# Side-chain variants of a minibinder against an MmcQ-like protein

The target is an MmcQ-like protein from Pseudomonadota, and the sequence used here may represent one domain of it.

Target sequence: MADGADLRRMALALPGTTEAPHFDRAAFKADRIFVTLDSSERTANFKFTPDEQEFKCQLAPEVFKPIDNGWGRQGWTTAMLAEATPDDLQAALEMAHAHAVGKPKRKRSDGLVSGSSSGAESRW

The binder is a 67-residue minibinder with this starting sequence: GPDGEVFTLDQVMQLADRVWVLASQGDAEEKQAAYIKSLSPSARRAVYDYLKVNDEDLAKVVKKYLN

Modelled complex:
Amino acid sequence: MADGADLRRMALALPGTTEAPHFDRAAFKADRIFVTLDSSERTANFKFTPDEQEFKCQLAPEVFKPIDNGWGRQGWTTAMLAEATPDDLQAALEMAHAHAVGKPKRKRSDGLVSGSSSGAESRW
Amino acid sequence: GPDGEVFTLDQVMQLADRVWVLASQGDAEEKQAAYIKSLSPSARRAVYDYLKVNDEDLAKVVKKYLN
């Protein structure tokens, strides 16, 4: 079983990661934000790809649930910390962190928006 | 500012989601403008602040209505 202190310690151990306030949450950022911790410290939101989200939600459905909106459809996923093992959290953090370092992958699934986020990335 | 309307991340993500959804529809620019104009000034600012770090292209759309 894990908690917010576990999440914070593990996130900050990843290369280049810092913590800062983000609205009512704590956000953990390398080049980009890849996980936020709820103010109650019971849940955290991870930035996965849609494929990674499906994998995590199928493997551990008690732990990982897609956020129910467009951000969830792009891969943002809520983890229930009390249901997660430290190994679950470590793997999730490494997965999300990998997309938050280096140059962003610009592709969006929505073809109507031209998606011209060259050089800058808020989503990855 | 400090005493102004405060939004949670969940609230801001929901407000910002609408701008994103409208971007995939016909007449997207007109629909986005109407939606953004229906938001309070503090809500527009919060959505912009969120999108600045999460979707720079959509942030530019909202920026046009910040005055």

The site on the target includes strand residues such as His22, Arg25, Lys29, Thr36 and Trp76, the loop residues Phe23, Asp24, Ile33, Ile67 and Asn69, and a helical stretch bearing Gly70, Trp71 and Gln74. All structures and outcomes below are computed from models of the interface, with nothing measured experimentally.

Each candidate carries one mutation and is compared with the parent, the best design up to that point. The first parent is the starting design, which cannot be placed on the target with confidence.

## Surface positions on binder helices 1 and 3

Once D10W is introduced, the predicted interaction with the target stays about the same. The mutation replaces a small acid on binder helix 1 with a large aromatic ring. Neither version has a reliable placement, so there are no contacts to interpret, and the starting design remains the parent.

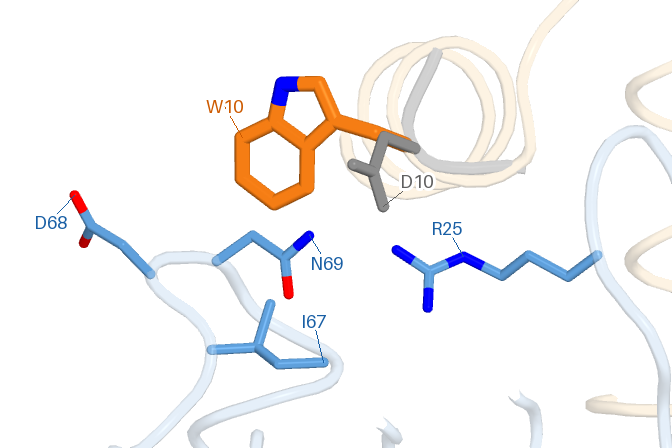
Close-up of D10W with target Arg25, Ile67, Asp68 and Asn69, showing the old side chain in gray, the new one in orange and target residues in blue. Only one of the repeated predictions is pictured each time, with dashes for its possible hydrogen bonds; the text follows the consensus of the predictions, so the two can differ.

With V53E, predicted binding improves. The complex, uncertain with Val53, now has a defined arrangement in which Glu53 on binder helix 3 lies against target His22 and Ile33 and forms a salt bridge with target Lys29. Glutamate offers both methylene groups for packing and a negative charge that valine lacks, which plausibly helps orient the binder. V53E is carried forward.

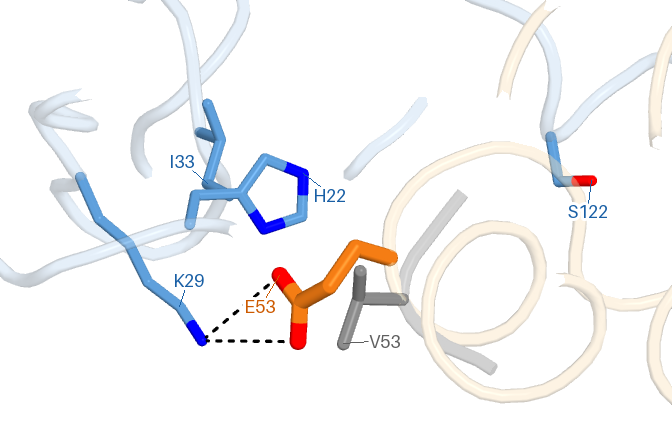
Close-up of V53E with target His22, Lys29 and Ile33.

## Around target Phe23

The A46M candidate is compared with the new parent, and its predicted binding is worse. Ala46 on binder helix 3 only grazes target Phe23, and with methionine there the binder has no dependable placement. The longer, flexible side chain may fit poorly, though no contacts are available to confirm this. Alanine stays.

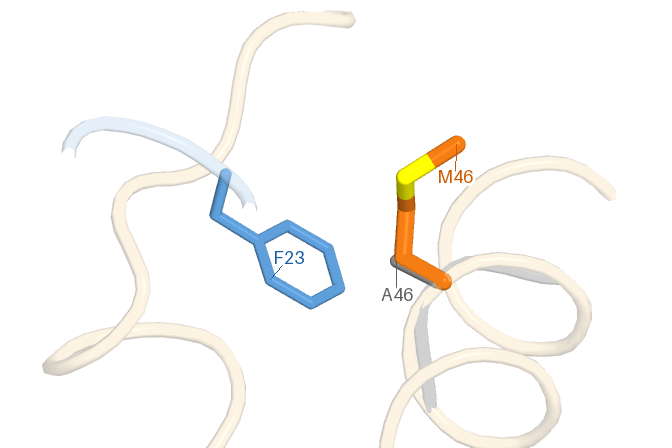
Close-up of A46M, overlaid on the parent's pose, with target Phe23.

V12E is predicted to be strongly unfavorable for binding. Val12 on binder helix 1 rests against target Phe23, whereas the glutamate candidate cannot be positioned reliably. A likely reason is the cost of stripping water from a carboxylate to set it against a nonpolar ring. The mutation is dropped.

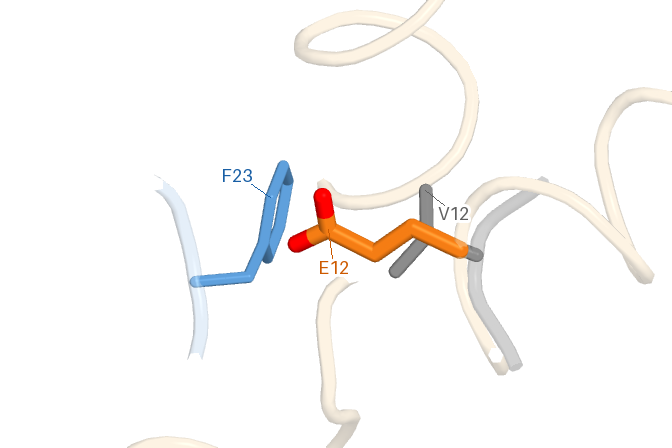
Close-up of V12E, overlaid on the parent's pose, with target Phe23.

Following V12W, predicted affinity falls far below that of the parent. The contact between binder Val12 and target Phe23 again gives way to an uncertain complex. Tryptophan is largely nonpolar but much bulkier than valine, so the two results together suggest that position 12 needs a side chain that is both hydrophobic and compact. Valine is kept.

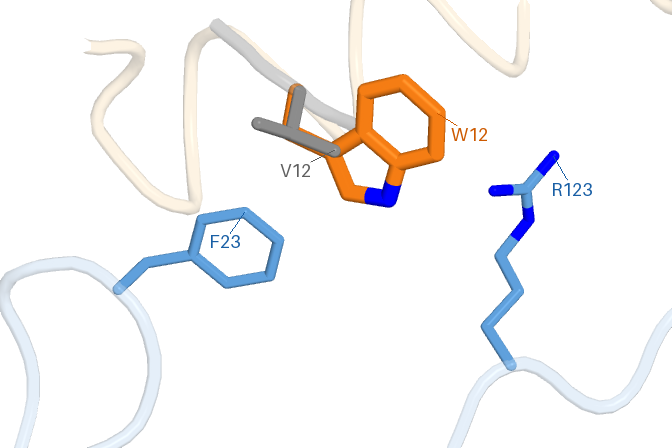
Close-up of V12W with target Phe23 and Arg123.

## The target helix at Trp71

All told, the W20L candidate is predicted to bind much more strongly. Trp20 on binder helix 1 contacts target Gly70 and Gln74, and Leu20 keeps both while adding target Trp71. The smaller side chain probably settles more closely against this helix than the broad, rigid indole can. W20L joins V53E in the parent.

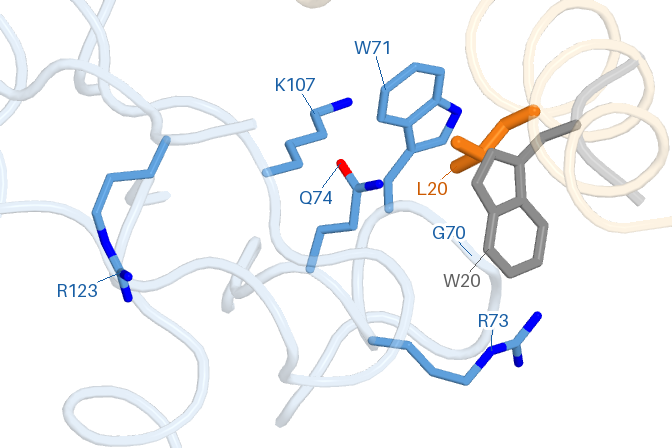
Close-up of W20L with target Gly70, Trp71, Arg73 and Gln74.

Once Y50F is introduced, the modelled interaction remains about as strong as before. Either ring at this position on binder helix 3 touches target Phe23 and Trp71, which suggests that the tyrosine hydroxyl contributes little. Binder Ala46 also comes into fuller contact with target Phe23, without a clear benefit. The parent keeps Tyr50.

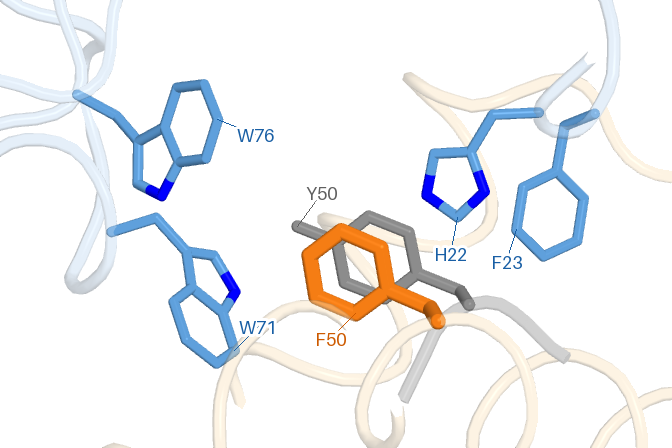
Close-up of Y50F with target His22, Phe23, Trp71 and Trp76.

## Binder positions facing target residues 22 to 25

With A46V, predicted binding weakens sharply. Binder Ala46 lightly brushes target Phe23, but Val46 has no consistent target contact and the binder sits differently. Valine branches next to the backbone and suits a helix less well than alanine, so it may disturb the local geometry. The candidate is set aside.

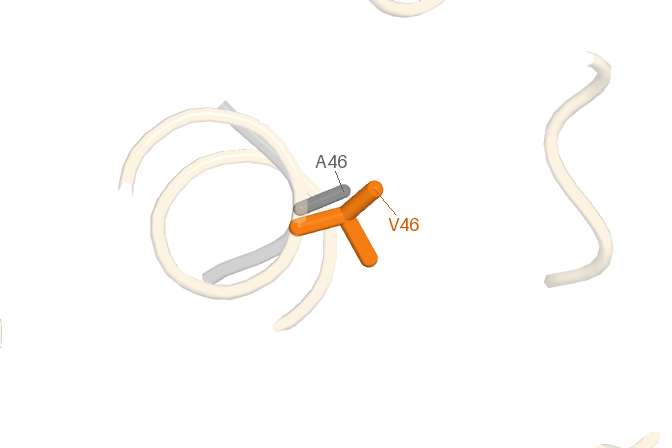
Close-up of A46V, with the parent superimposed on the candidate.

The A46Y candidate is assessed against the same parent, and its computed binding is far worse. The binder again changes position, and the slight contact of its Ala46 with target Phe23 is replaced by no lasting contact from Tyr46. The ring may be too large for the space available in the parent's arrangement, and alanine is retained.

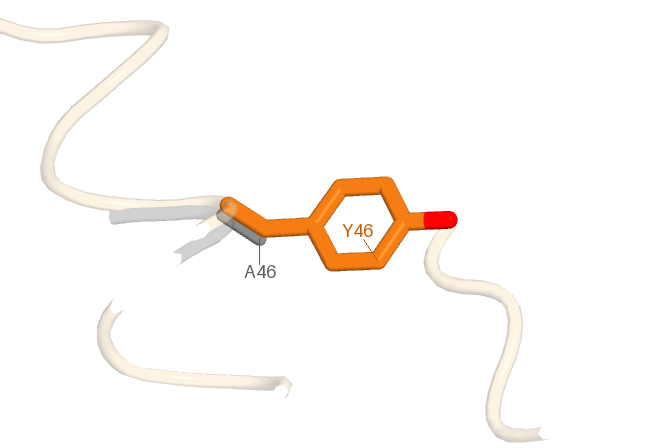
Close-up of A46Y, with the parent superimposed on the candidate.

L9Y is predicted to be favorable for binding. On binder helix 1, both Leu9 and Tyr9 lie against target His22, Phe23, Arg25 and Thr36, with a backbone hydrogen bond to target Asp24. The differences appear elsewhere: binder Met13 gains contact with target Ile67, and binder Asp17 and Asn54 reach target Trp71, while binder Ala16 loses its packing against that ring. Tyrosine may fill its patch more fully and subtly adjust how the helices sit. L9Y is carried forward.

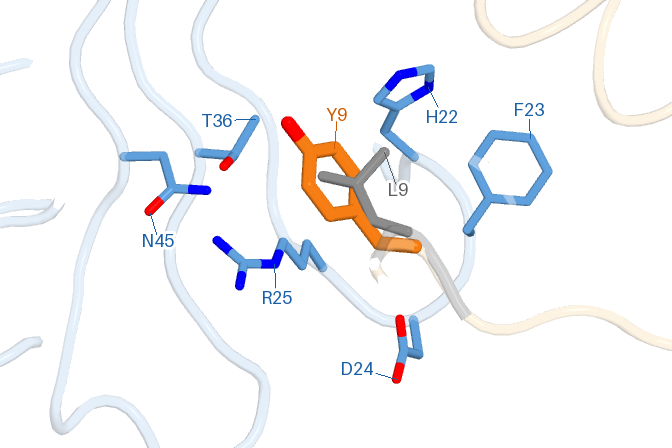
Close-up of L9Y with target His22, Phe23, Asp24, Arg25 and Thr36.

## Binder helix 1 and the loop before it

Following A16L, expected affinity decreases greatly relative to the updated parent. Ala16 on binder helix 1 only skims target Trp71, and leucine leaves the complex without a trustworthy arrangement. A faint contact need not mean spare room, and the added bulk may crowd either the target or the binder itself. Alanine stays.

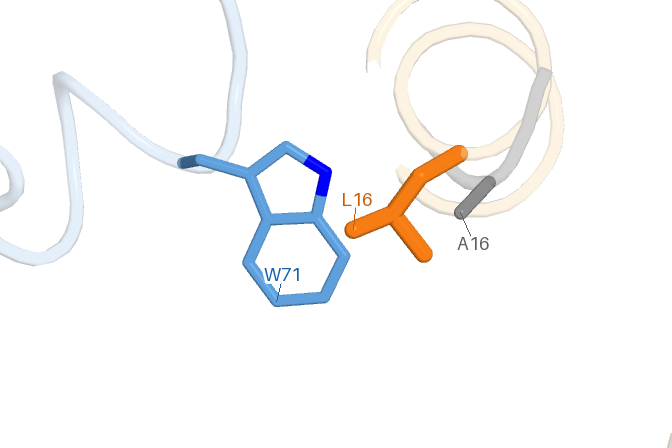
Close-up of A16L, overlaid on the parent's pose, with target Trp71.

Overall, the T8I candidate is modelled as binding far more weakly. Binder Thr8, in the loop before helix 1, touches target Asp24, whereas Ile8 finds no stable partner and the binder is repositioned. A small polar residue probably suits the neighboring acid better. Threonine can also cap the start of a helix, although the contacts do not establish that role here. The parent is unchanged.

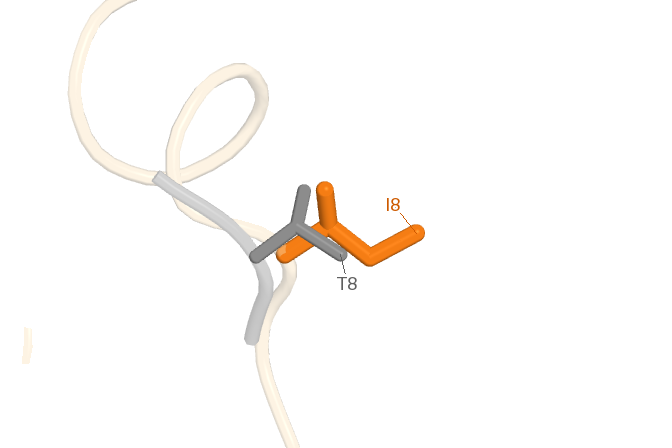
Close-up of T8I, with the parent superimposed on the candidate.

Once M13E is introduced, the predicted interaction weakens greatly. Met13 on binder helix 1 nestles against target Ile67 and Trp71 and makes a backbone hydrogen bond to the latter. In the candidate the binder docks differently, with its Glu13 touching target Lys29 and forming a salt bridge to it. The charge appears ill suited to the original hydrophobic patch, and the new ion pair does not make up the loss. Methionine is kept.

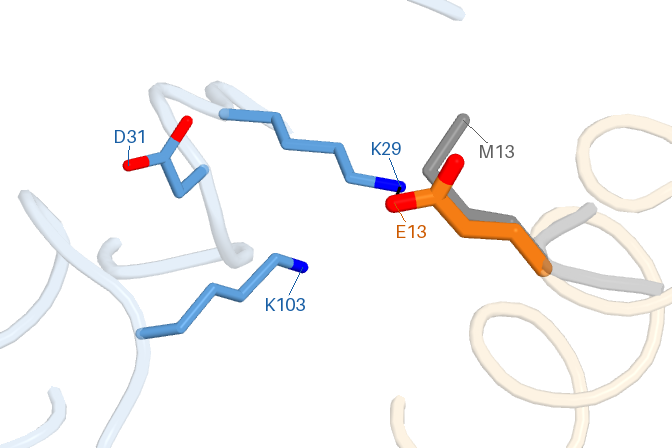
Close-up of M13E, with the parent superimposed on the candidate, showing target Lys29, Asp31 and Lys103.

## Beside target Phe23, Arg25 and Trp71

With A46L, predicted binding holds steady. Binder Ala46 contacts target Phe23 in this parent, and Leu46 does the same, so the mutation is not adopted. Size alone therefore cannot explain the losses with methionine, valine and tyrosine. Shape may matter, but those candidates also came from parents without L9Y, and the contacts cannot separate the two explanations.

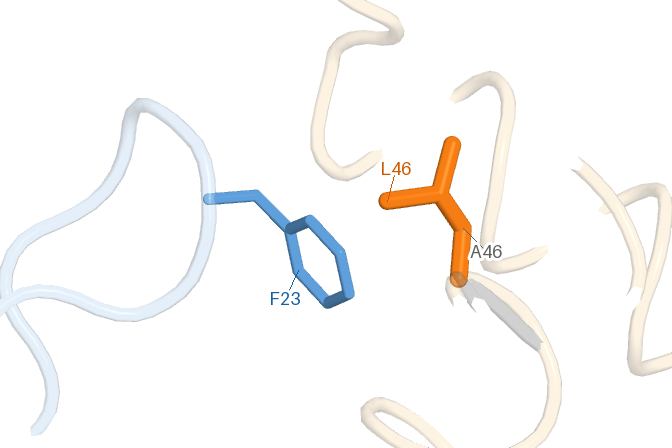
Close-up of A46L, with the parent superimposed on the candidate, showing target Phe23.

The A16Y candidate is weighed against the parent, and its predicted binding is much worse. Binder Ala16 is just within reach of target Trp71, while Tyr16 holds no persistent target contact in a rearranged complex. Together with A16L, this suggests little room for a large side chain, whether aliphatic or aromatic. Alanine is retained.

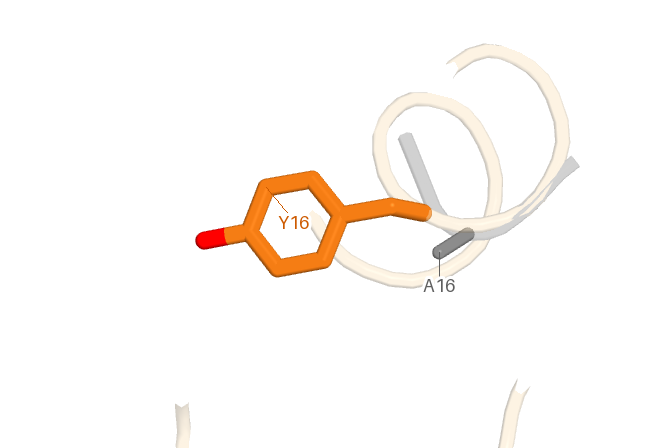
Close-up of A16Y, with the parent superimposed on the candidate.

D10Q is predicted to be roughly neutral for binding. Asp10 on binder helix 1 forms a salt bridge with target Arg25, and Gln10 gives it up without gaining a regular contact. The ion pair seems to add little, perhaps because water competes for both charges. The parent keeps aspartate.

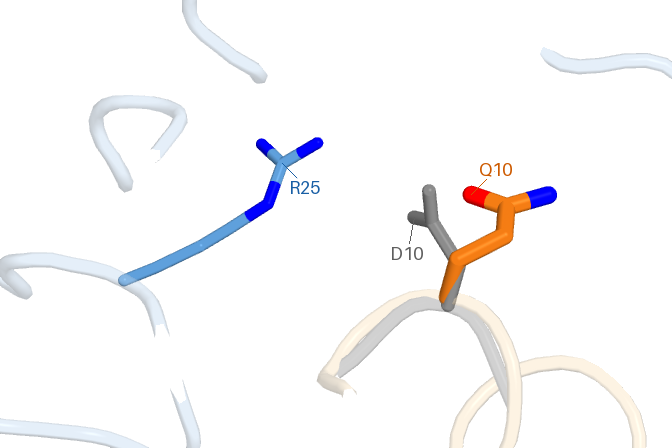
Close-up of D10Q with target Arg25.

Following Y50Q, computed affinity decreases relative to the parent. Binder Tyr50 touches target Phe23 and Trp71, whereas Gln50 retains only the tryptophan contact and adds a hydrogen bond to target His22. Elsewhere, binder Ala16 gains packing with target Trp71, and binder Asn54 gains packing and a hydrogen bond with target Trp76. However, binder Met13, Asp17 and Glu53 lose their contacts with target Ile67, Trp71 and His22, respectively. Since phenylalanine is tolerated at position 50, the missing aromatic ring is the likely cause. Tyrosine stays.

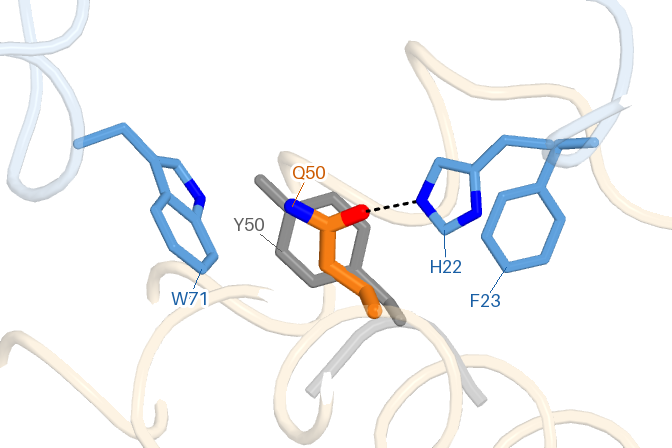
Close-up of Y50Q with target His22, Phe23 and Trp71.

## The interface as a whole

The best design combines L9Y, W20L and V53E. Its interface is modelled with confidence, and its predicted binding is far better than that of the starting design.

Final sequence: GPDGEVFTYDQVMQLADRVLVLASQGDAEEKQAAYIKSLSPSARRAVYDYLKENDEDLAKVVKKYLN

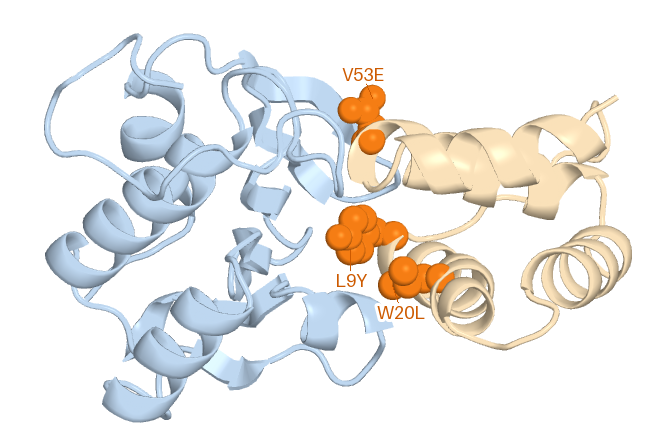
The whole final complex, with the target in pale blue, the binder in pale orange and the side chains that differ from the start as orange spheres.

The predictions favor a binder whose helices 1 and 3 cover target Phe23 and Trp71 with well-fitted, largely nonpolar side chains. On binder helix 1, they favor tyrosine over leucine at position 9, a compact valine at 12, methionine over an acid at 13, and leucine over tryptophan at 20. On binder helix 3, they favor an aromatic ring at 50 that reaches both target rings, and glutamate at 53 to pair with target Lys29. Binder Asp17, Leu51, Asn54 and Asp55 also touch target Trp71, but their preferences are untested.

The models also favor keeping threonine at binder position 8 and alanine at 16. Position 46 accepts alanine or, in the final background, leucine, and the salt bridge from position 10 appears dispensable. The changes they disfavor are acids at 12 or 13, bulky side chains at 12 or 16, isoleucine at 8, loss of the ring at 50, and methionine, valine or tyrosine at 46.